Designing a nanobody against a Betulaceae phytocyanin domain-containing protein

A site made mostly of loops, rich in glycine and small polar residues, offers a binder plenty of exposed backbone but little hydrophobic bulk to bury. That was the problem posed by this phytocyanin domain-containing protein from Betulaceae, whose site also held an aspartate, a histidine and a lysine.

The target sequence was: MAMQITLLILMLAMPLAYGAQHTVGGTNGWTTGQDYATWAAGEKFVVGDTLLFNYDSSHKVDVVSQADYTACNTAKPTTSYQNGPTTVNLTTAGSMYFICPTSGHCAGGMKLEGPCLHSWARQEAVLHIFT

The starting nanobody was: QVQLQESGGGLVQAGGSLRLSCAASGSISSFNIVGWYRQAPGKLRELVAAIYKDGMLDYADSVKGRFTISRDNAKNTVYLQMNSLKAEDTAVYYCNAGRDRGGRFFSYWGQGTQVTVSS

Computed backbone of the complex, before any changes:
């Protein structure tokens, strides 16, 4: 009785797995000259996580297609953010693509691909703890 | 692989001038961006000045009219002339050269040179 109640209380009090916040570029933030592909390779993006973009008023965060990301085409963003900081919720598995549309900035390094894993990748980690 | 070496930093009185140099071990003319960035303690790294591949220049608002970026492609060197220095210009200054190849950006940084502006 007491041991089963204690185990139930521990399971009920166990914190829910929360999404991680990824600070884009770390202490360097969202700026030109940064290799965001290398930064991103050190991260694990999962549905439920957030991206934090820290930047000054010379920059924006545009969500773009893969083709526009590769070409640095600024003409047709899906979503555009300005007046940082910007927090983007990762709601869908698959790759997301971000650029700065300020002239010269995307080709100057302000581009990010973030491959986002399904939410069950986080749930697998939680289940592993119980087994 | 390009190596970058900054020089010319130091201690200078407010209102004074410094000239930073960045020597590259390879050609800088093919890069999408060459420039200077700075980072003060507790702040984000910010662009100070850049030269883009098409020759366009970009300056942070806080340095316009006081700083001048230039390059000498024959010497593979980038310069930053800093005039009318203020205490707020105190930072580590980094040289950068980068290029986008096949959609991936490759970036090369110097080790940084300290600029300290005293009152």
């Amino acid at each position: 009785m007491a041991m089963q109640i204690t185990l139930l209380i521990l399971m009920l009090a166990m914190p829910l797995a929360y999404g991680a916040q990824h600070t884009v570029g770390g202490t360097n933030g969202w700026t030109t000259g940064q290799d965001y592909a290398t930064w991103a390779a050190g991260e694990k993006f999962v549905v439920g996580d957030t991206l934090l973009f820290n930047y000054d008023s010379s920059h924006k965060v545009d969500v773009v297609s893969q083709a526009d990301y590769t070409a640095c085409n600024t003409a047709k963003p899906t979503t555009s953010y300005q007046n940082g900081p910007t927090t983007v919720n990762l709601t869908t598995a698959g790759s997301m693509y971000f650029i700065c549309p300020t002239s010269g900035h995307c080709a100057g390094g302000m581009k990010l691909e973030g491959p986002c894993l399904h939410s069950w990748a986080r749930q697998e980690a939680v289940l592993h703890i119980f087994t | 692989q390009v190596q970058l070496q900054e020089s010319g930093g130091g201690l200078v009185q407010a209102g004074g001038s410094l000239r930073l140099s960045c020597a590259a071990s390879g050609s800088i003319s093919s890069f999408n961006i060459v420039g200077w960035y700075r980072q003060a303690p507790g702040k984000l790294r910010e662009l100070v000045a850049a030269i883009y591949k098409d020759g366009m220049l970009d300056y942070a608002d806080s340095v316009k009219g006081r700083f001048t970026i230039s390059r000498d492609n024959a010497k593979n060197t980038v310069y930053l002339q800093m005039n009318s220095l203020k205490a707020e210009d105190t930072a580590v200054y980094y040289c950068n050269a980068g290029r986008d190849r096949g959609g991936r950006f490759f970036s090369y940084w110097g080790q940084g040179t300290q600029v300290t502006v005293s009152s």

All structures and effects described here came from computation, not from experiment. Residues are numbered sequentially along each chain, without an antibody numbering scheme.

At the start, the binder's CDR1 loop lay against target Ala107 and Gly108, and CDR2 met target Ser103 to His105. CDR3 reached from target Gly33 and Asp35 across to Lys111, while framework Tyr37 hydrogen-bonded to target Thr32. Each round modified the running best and was compared with it.

Round 1 combined Asp100Ser, Gly103Lys and Phe105Tyr, and gave a large predicted loss. Binder Asp100 had formed a salt bridge with target Lys111, the Gly103 backbone had hydrogen-bonded to the same lysine, and Phe105 had rested on target Gly33, Gln34 and Ala107 to Gly109. The variant could not be placed reliably. Removing an acid and adding a base near a lysine may have been unfavorable.

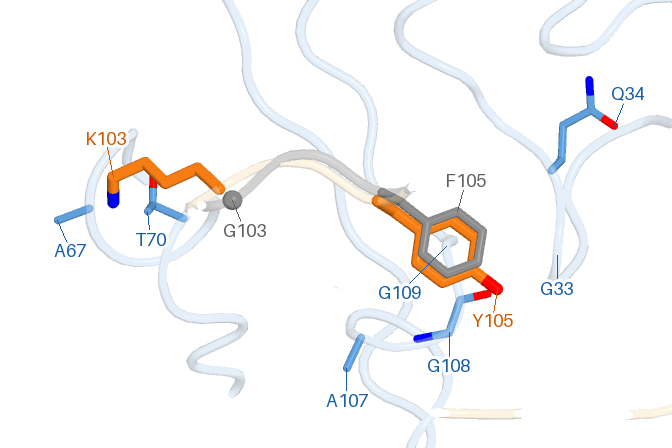
Phe105Tyr and Gly103Lys near target Gly33, Gln34 and Thr70, with old side chains gray, new ones orange and target residues blue. Throughout, dashed lines are the polar contacts of just the one model drawn; some don't hold up in repeat predictions, and the text doesn't count them.

In round 2, Asp58Asn and Asp100Val made a far poorer predicted binder. Binder Asp58 had hydrogen-bonded to target His105. No dependable pose emerged, but valine cannot reproduce the salt bridge from Asp100 to target Lys111, which was one plausible cost.

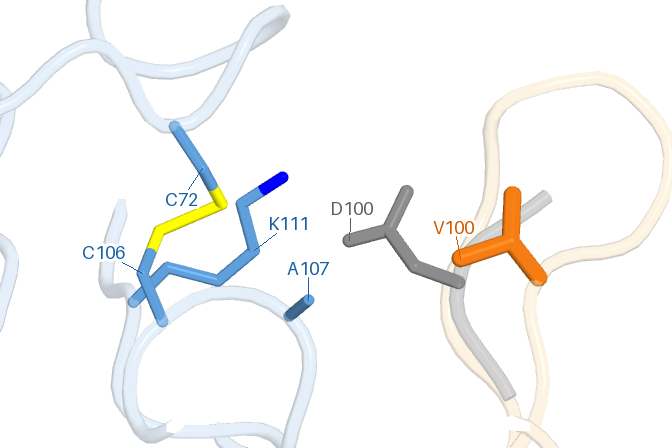
Asp100Val beside target Cys72, Ala107 and Lys111.

Round 3 introduced Ile33Arg, Asp100Gly and Phe105Val, and predicted binding was greatly reduced. Binder Ile33 had touched target Gly108. The new contacts were uncertain, though the variant lacked both the acid facing target Lys111 and the flat ring suited to lying on glycine-rich backbone.

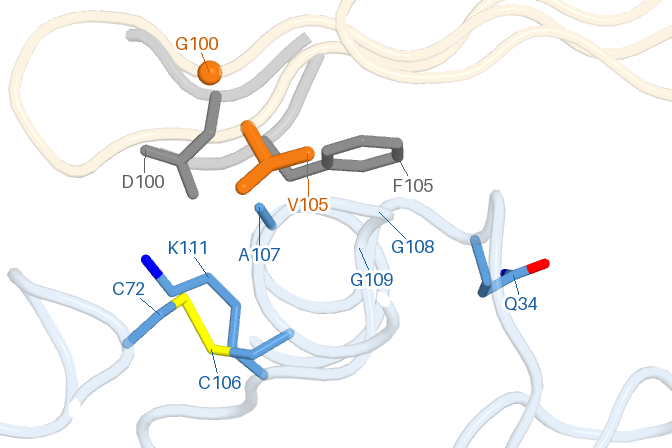
Phe105Val and Asp100Gly with target Gln34, Gly108 and Lys111.

Round 4 tested Val34Leu alone, and the predicted effect was positive. This CDR1 residue made no lasting target contact in either form, so contacts did not explain the gain. The larger side chain may have altered packing within the nanobody. Leu34 was carried forward.

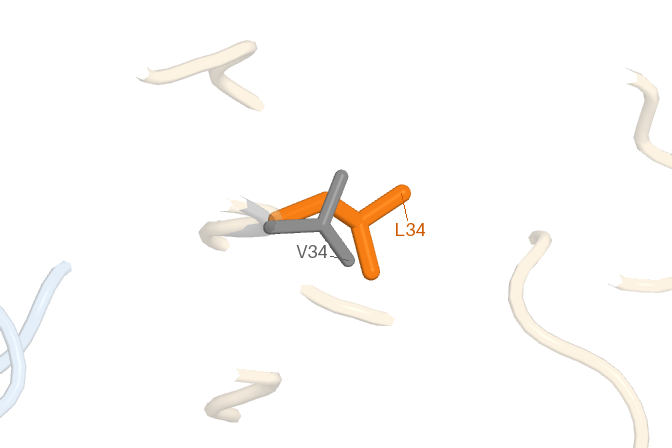
Val34Leu, with no target residue near enough to be drawn.

In round 5, Asn96Pro caused a large predicted loss. Binder Asn96, at the base of CDR3, had only grazed target Gly33, yet the variant had no reliable pose. Proline restricts the backbone and lacks an amide hydrogen, so it may have distorted the support for the loop.

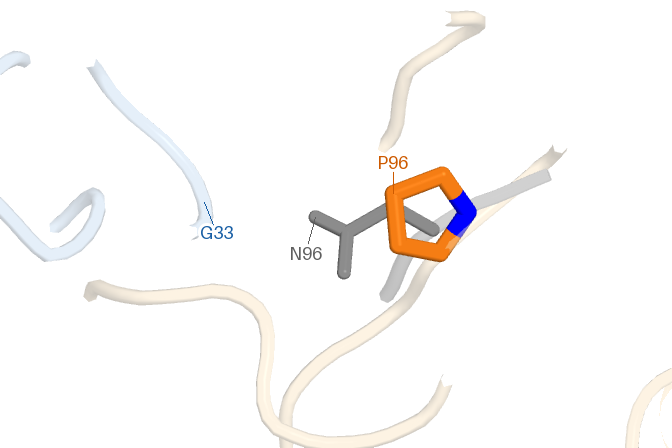
Asn96Pro near target Gly33.

Round 6 paired Met56Leu with Asp58Glu in CDR2, and predicted binding was improved. Leucine lay against target Ser103 as methionine had, and glutamate kept the hydrogen bond to target His105. A less flexible hydrophobic group or a longer acid may have fitted the same partners better, but their contributions were not separated. Both joined the running best.

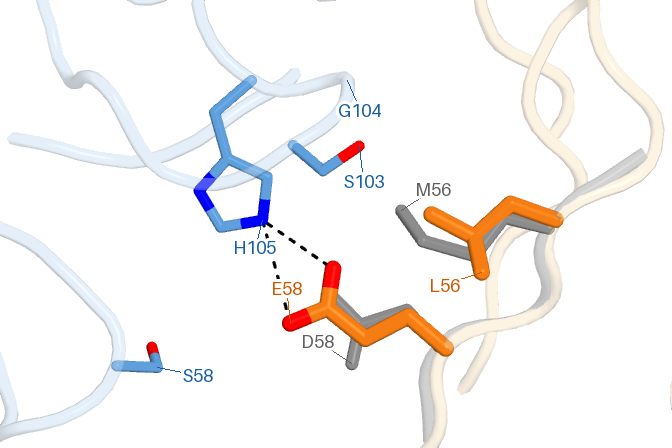
Met56Leu and Asp58Glu facing target Ser103, Gly104 and His105.

Round 7 brought Ile33Leu, Asp54Asn and Gly103Ser, and the predicted effect was negative. Binder residue 33 still touched target Thr32 and Gly108, residue 54 still had no steady partner, and the backbone at 103 still bonded to target Lys111. Elsewhere, binder Asn32 gained a hydrogen bond to the backbone of target Ala107, while Leu44 and Asp100 lost their packing against target Thr27 and Ala107, respectively. These small shifts identified no clear cause.

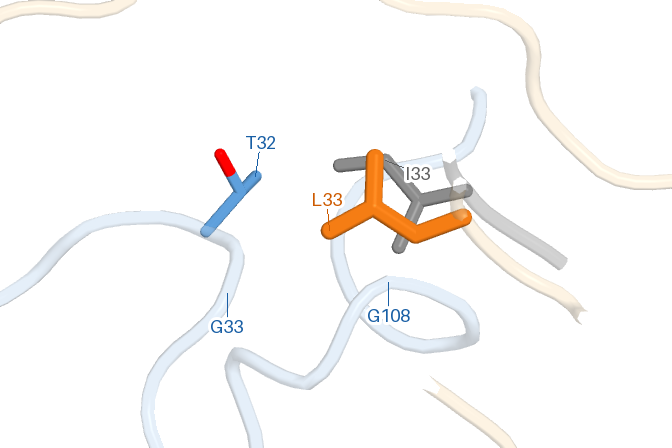
Ile33Leu beside target Thr32, Gly33 and Gly108.

In round 8, Tyr52Pro and Phe105Trp yielded a much poorer predicted binder. Tyr52 in CDR2 had covered target Gly104 and His105 and hydrogen-bonded to the histidine. Proline offers neither an aromatic ring nor a hydroxyl, and tryptophan may have been too bulky between the target loops. Without a trustworthy pose, both explanations remained inferences.

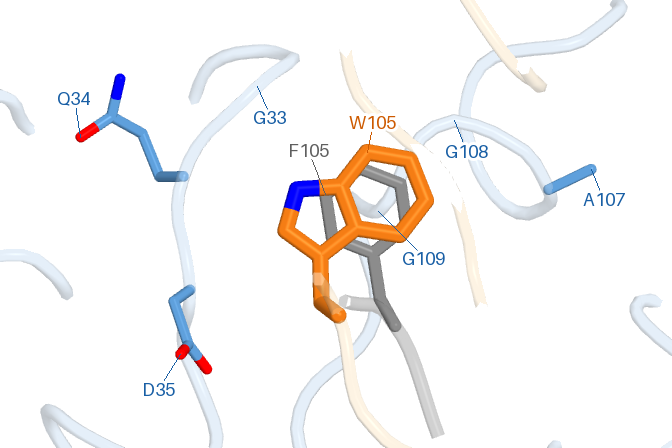
Phe105Trp among target Gly33 to Asp35 and Ala107 to Gly109.

Round 9 combined Ile33Phe, Glu58Asn and Ser107Tyr, with a strongly negative predicted effect. Binder Ser107 had hydrogen-bonded to the backbone of target Gly33, and Glu58 to target His105. The new arrangement was unresolved. Aromatic rings at binder positions 33 and 107 may have crowded places where smaller groups had approached the target closely.

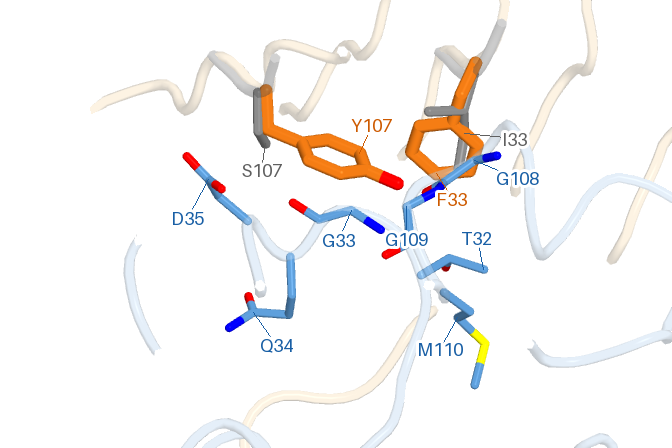
Ser107Tyr and Ile33Phe near target Thr32, Gly33 and Gly108.

Round 10 isolated Gly103Ser, and predicted binding was reduced. The backbone hydrogen bond to target Lys111 disappeared, binder Asp100 and Phe105 lost their packing against target Ala107, and Leu44 left target Thr27. New contacts from binder Asn32 to target Ala107 and from Glu58 to target His105 apparently did not compensate. In this sequence, glycine may have allowed a CDR3 shape that serine disfavored.

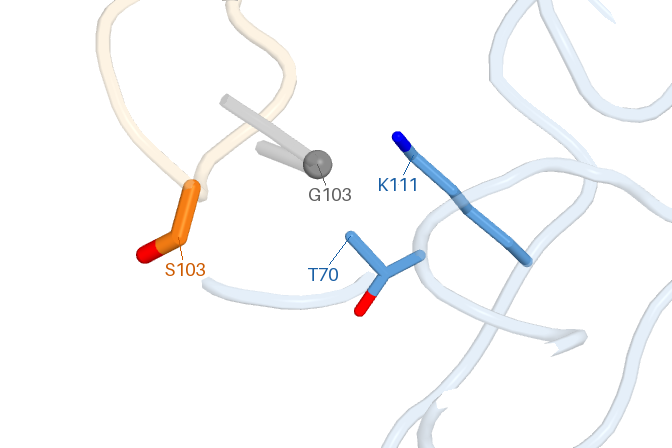
Gly103Ser near target Thr70 and Lys111.

In round 11, Ile33Arg, Lys53Gly and Ser107Ala produced a large predicted loss. Arginine stayed against target Gly108 and hydrogen-bonded to Thr32, but alanine, lacking a hydroxyl, lost the bond to target Gly33. Binder residue 53 had no steady contact before or after. Binder Tyr52 also lost its hydrogen bond to target His105, and Asn32 and Leu44 lost their packing, suggesting a disturbance that spread beyond the substituted positions.

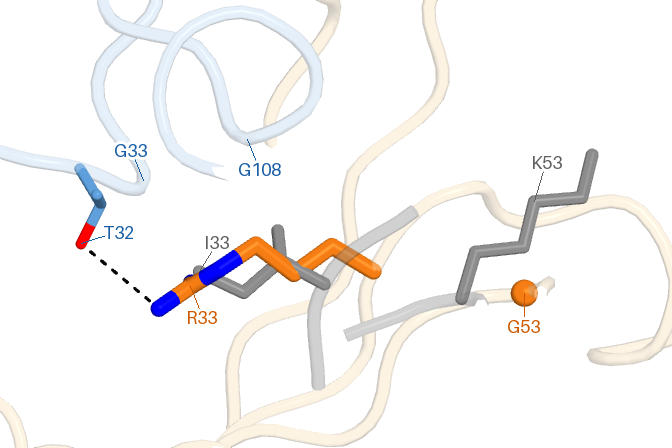
Ile33Arg and Lys53Gly with target Thr32, Gly33 and Gly108.

Round 12 tried Leu56Arg and Glu58Lys, and predicted binding was sharply reduced. The old residues had supplied packing against target Ser103 and a hydrogen bond to His105, and the variant found no convincing pose. Lysine cannot accept a hydrogen bond as glutamate can, and neighboring positive charges may have suited this patch poorly.

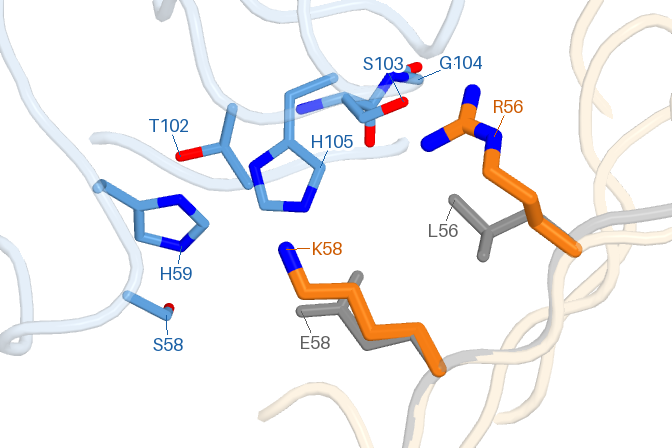
Glu58Lys and Leu56Arg near target His59, Ser103 and His105.

Round 13 combined Phe31Met, Ile33Leu and Gly103Ser, and gave a better predicted binder. Residue 31 in CDR1 had no steady target contact in either form, and Leu33 kept the packing against target Thr32 and Gly108. The backbone of binder Ser103 now bonded to target Tyr69, while that of Gly102 took over the bond to target Lys111. Binder Leu44 again left target Thr27, so that contact seemed dispensable.

Gly103Ser had been unfavorable alone and alongside Ile33Leu and Asp54Asn, so serine was not simply the better residue. The rearranged hydrogen bonds may have helped, but the gain belonged to the combination. All three substitutions were carried forward.

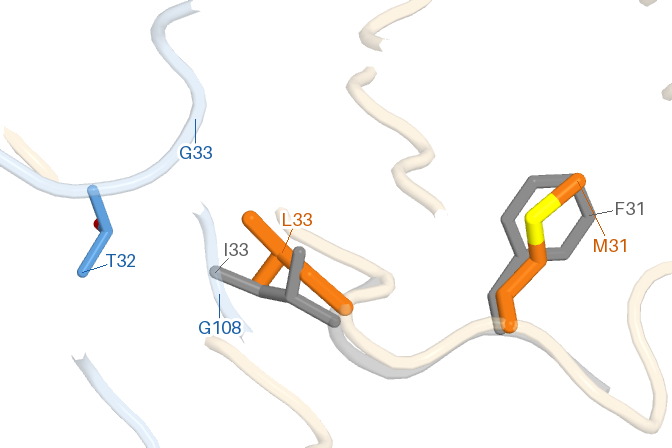
Ile33Leu and Phe31Met with target Thr32, Gly33 and Gly108.

In round 14, Leu33Val, Tyr52Arg and Asp100Gln had a strongly negative predicted effect. They shortened the side chain against target Thr32, removed the ring against target His105 and neutralized the partner of target Lys111. Any of these could have mattered, and the modelled complex was too uncertain to distinguish them.

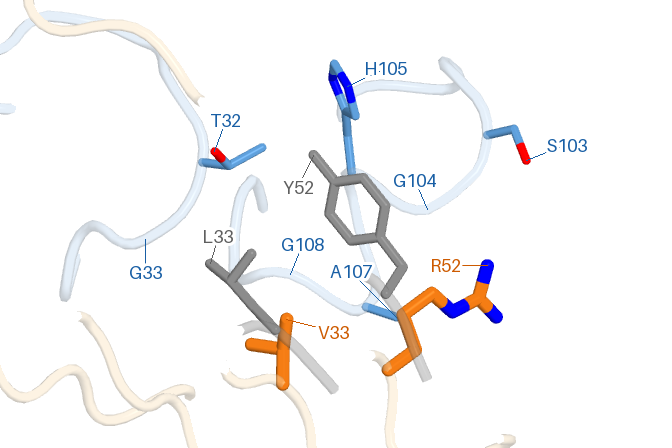
Tyr52Arg and Leu33Val near target Thr32, His105 and Gly108.

Round 15 introduced Leu33Val, Tyr52Gln and Ser103Ile, making a far poorer predicted binder. Valine retained target Gly108 but lost Thr32, and glutamine retained target Gly104 but lost His105. Binder Ile103 preserved the backbone bond to target Tyr69, so the contacts pointed toward the first two substitutions as likelier causes.

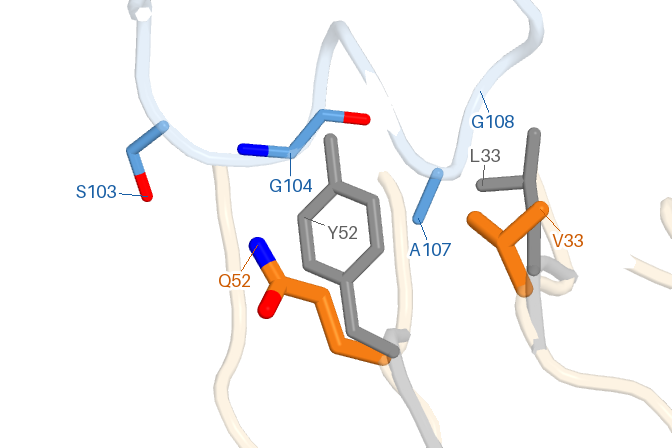
Tyr52Gln and Leu33Val beside target Gly104, Ala107 and Gly108.

In round 16, Asn32Ile, Leu56Thr and Arg104Gly led to a large predicted loss. Binder Arg104 had formed a salt bridge with target Asp35, lain against Ala37 and hydrogen-bonded to Thr38, and glycine did none of this. Thr56 lost target Ser103, and Ile32 only brushed target Ala107. Binder Tyr52 also left target His105, while Glu46 approached the like charge of target Asp56. Together with new framework packing, this suggested a shifted and less complementary fit.

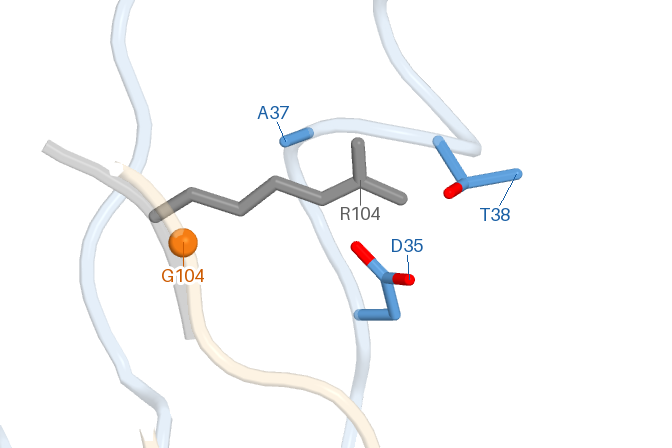
Arg104Gly opposite target Asp35, Ala37 and Thr38.

The best design overall came from round 13 and was a far better predicted binder than the start. It carried Phe31Met, Ile33Leu, Val34Leu, Met56Leu, Asp58Glu and Gly103Ser. Its interface was modelled with confidence and included hydrogen bonds from framework Arg45 and Trp109 to target Gln34 and Gly33, respectively.

Its sequence was: QVQLQESGGGLVQAGGSLRLSCAASGSISSMNLLGWYRQAPGKLRELVAAIYKDGLLEYADSVKGRFTISRDNAKNTVYLQMNSLKAEDTAVYYCNAGRDRGSRFFSYWGQGTQVTVSS

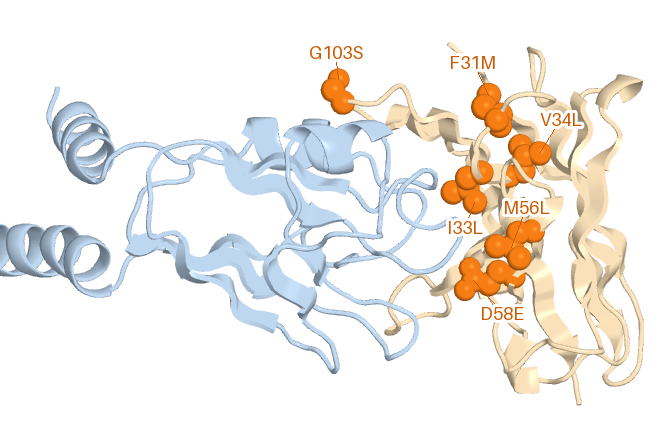
The whole final complex, with the target pale blue, the binder pale orange and side chains that differ from the start as orange spheres.

For this target, the predictions favored a binder with aromatic rings against the glycine-rich loops and complementary charges around them. That meant Phe105 across target Gly33 and Gly108, Tyr52 against target Gly104 and His105, Asp100 opposite target Lys111, and Arg104 opposite target Asp35. Every variant that replaced one of these binder residues was far poorer in prediction, although none was changed alone.

The predictions also favored an acid at binder position 58 for target His105, medium aliphatic side chains at 33 and 56, a small hydroxyl-bearing residue at 107, and a CDR3 backbone able to reach target Lys111. Gains came from modest substitutions, including one that did not touch the target. The predictions disfavored proline at 96, paired positive charges at 56 and 58, and combinations that stripped away or enlarged the interface rings or removed a salt bridge.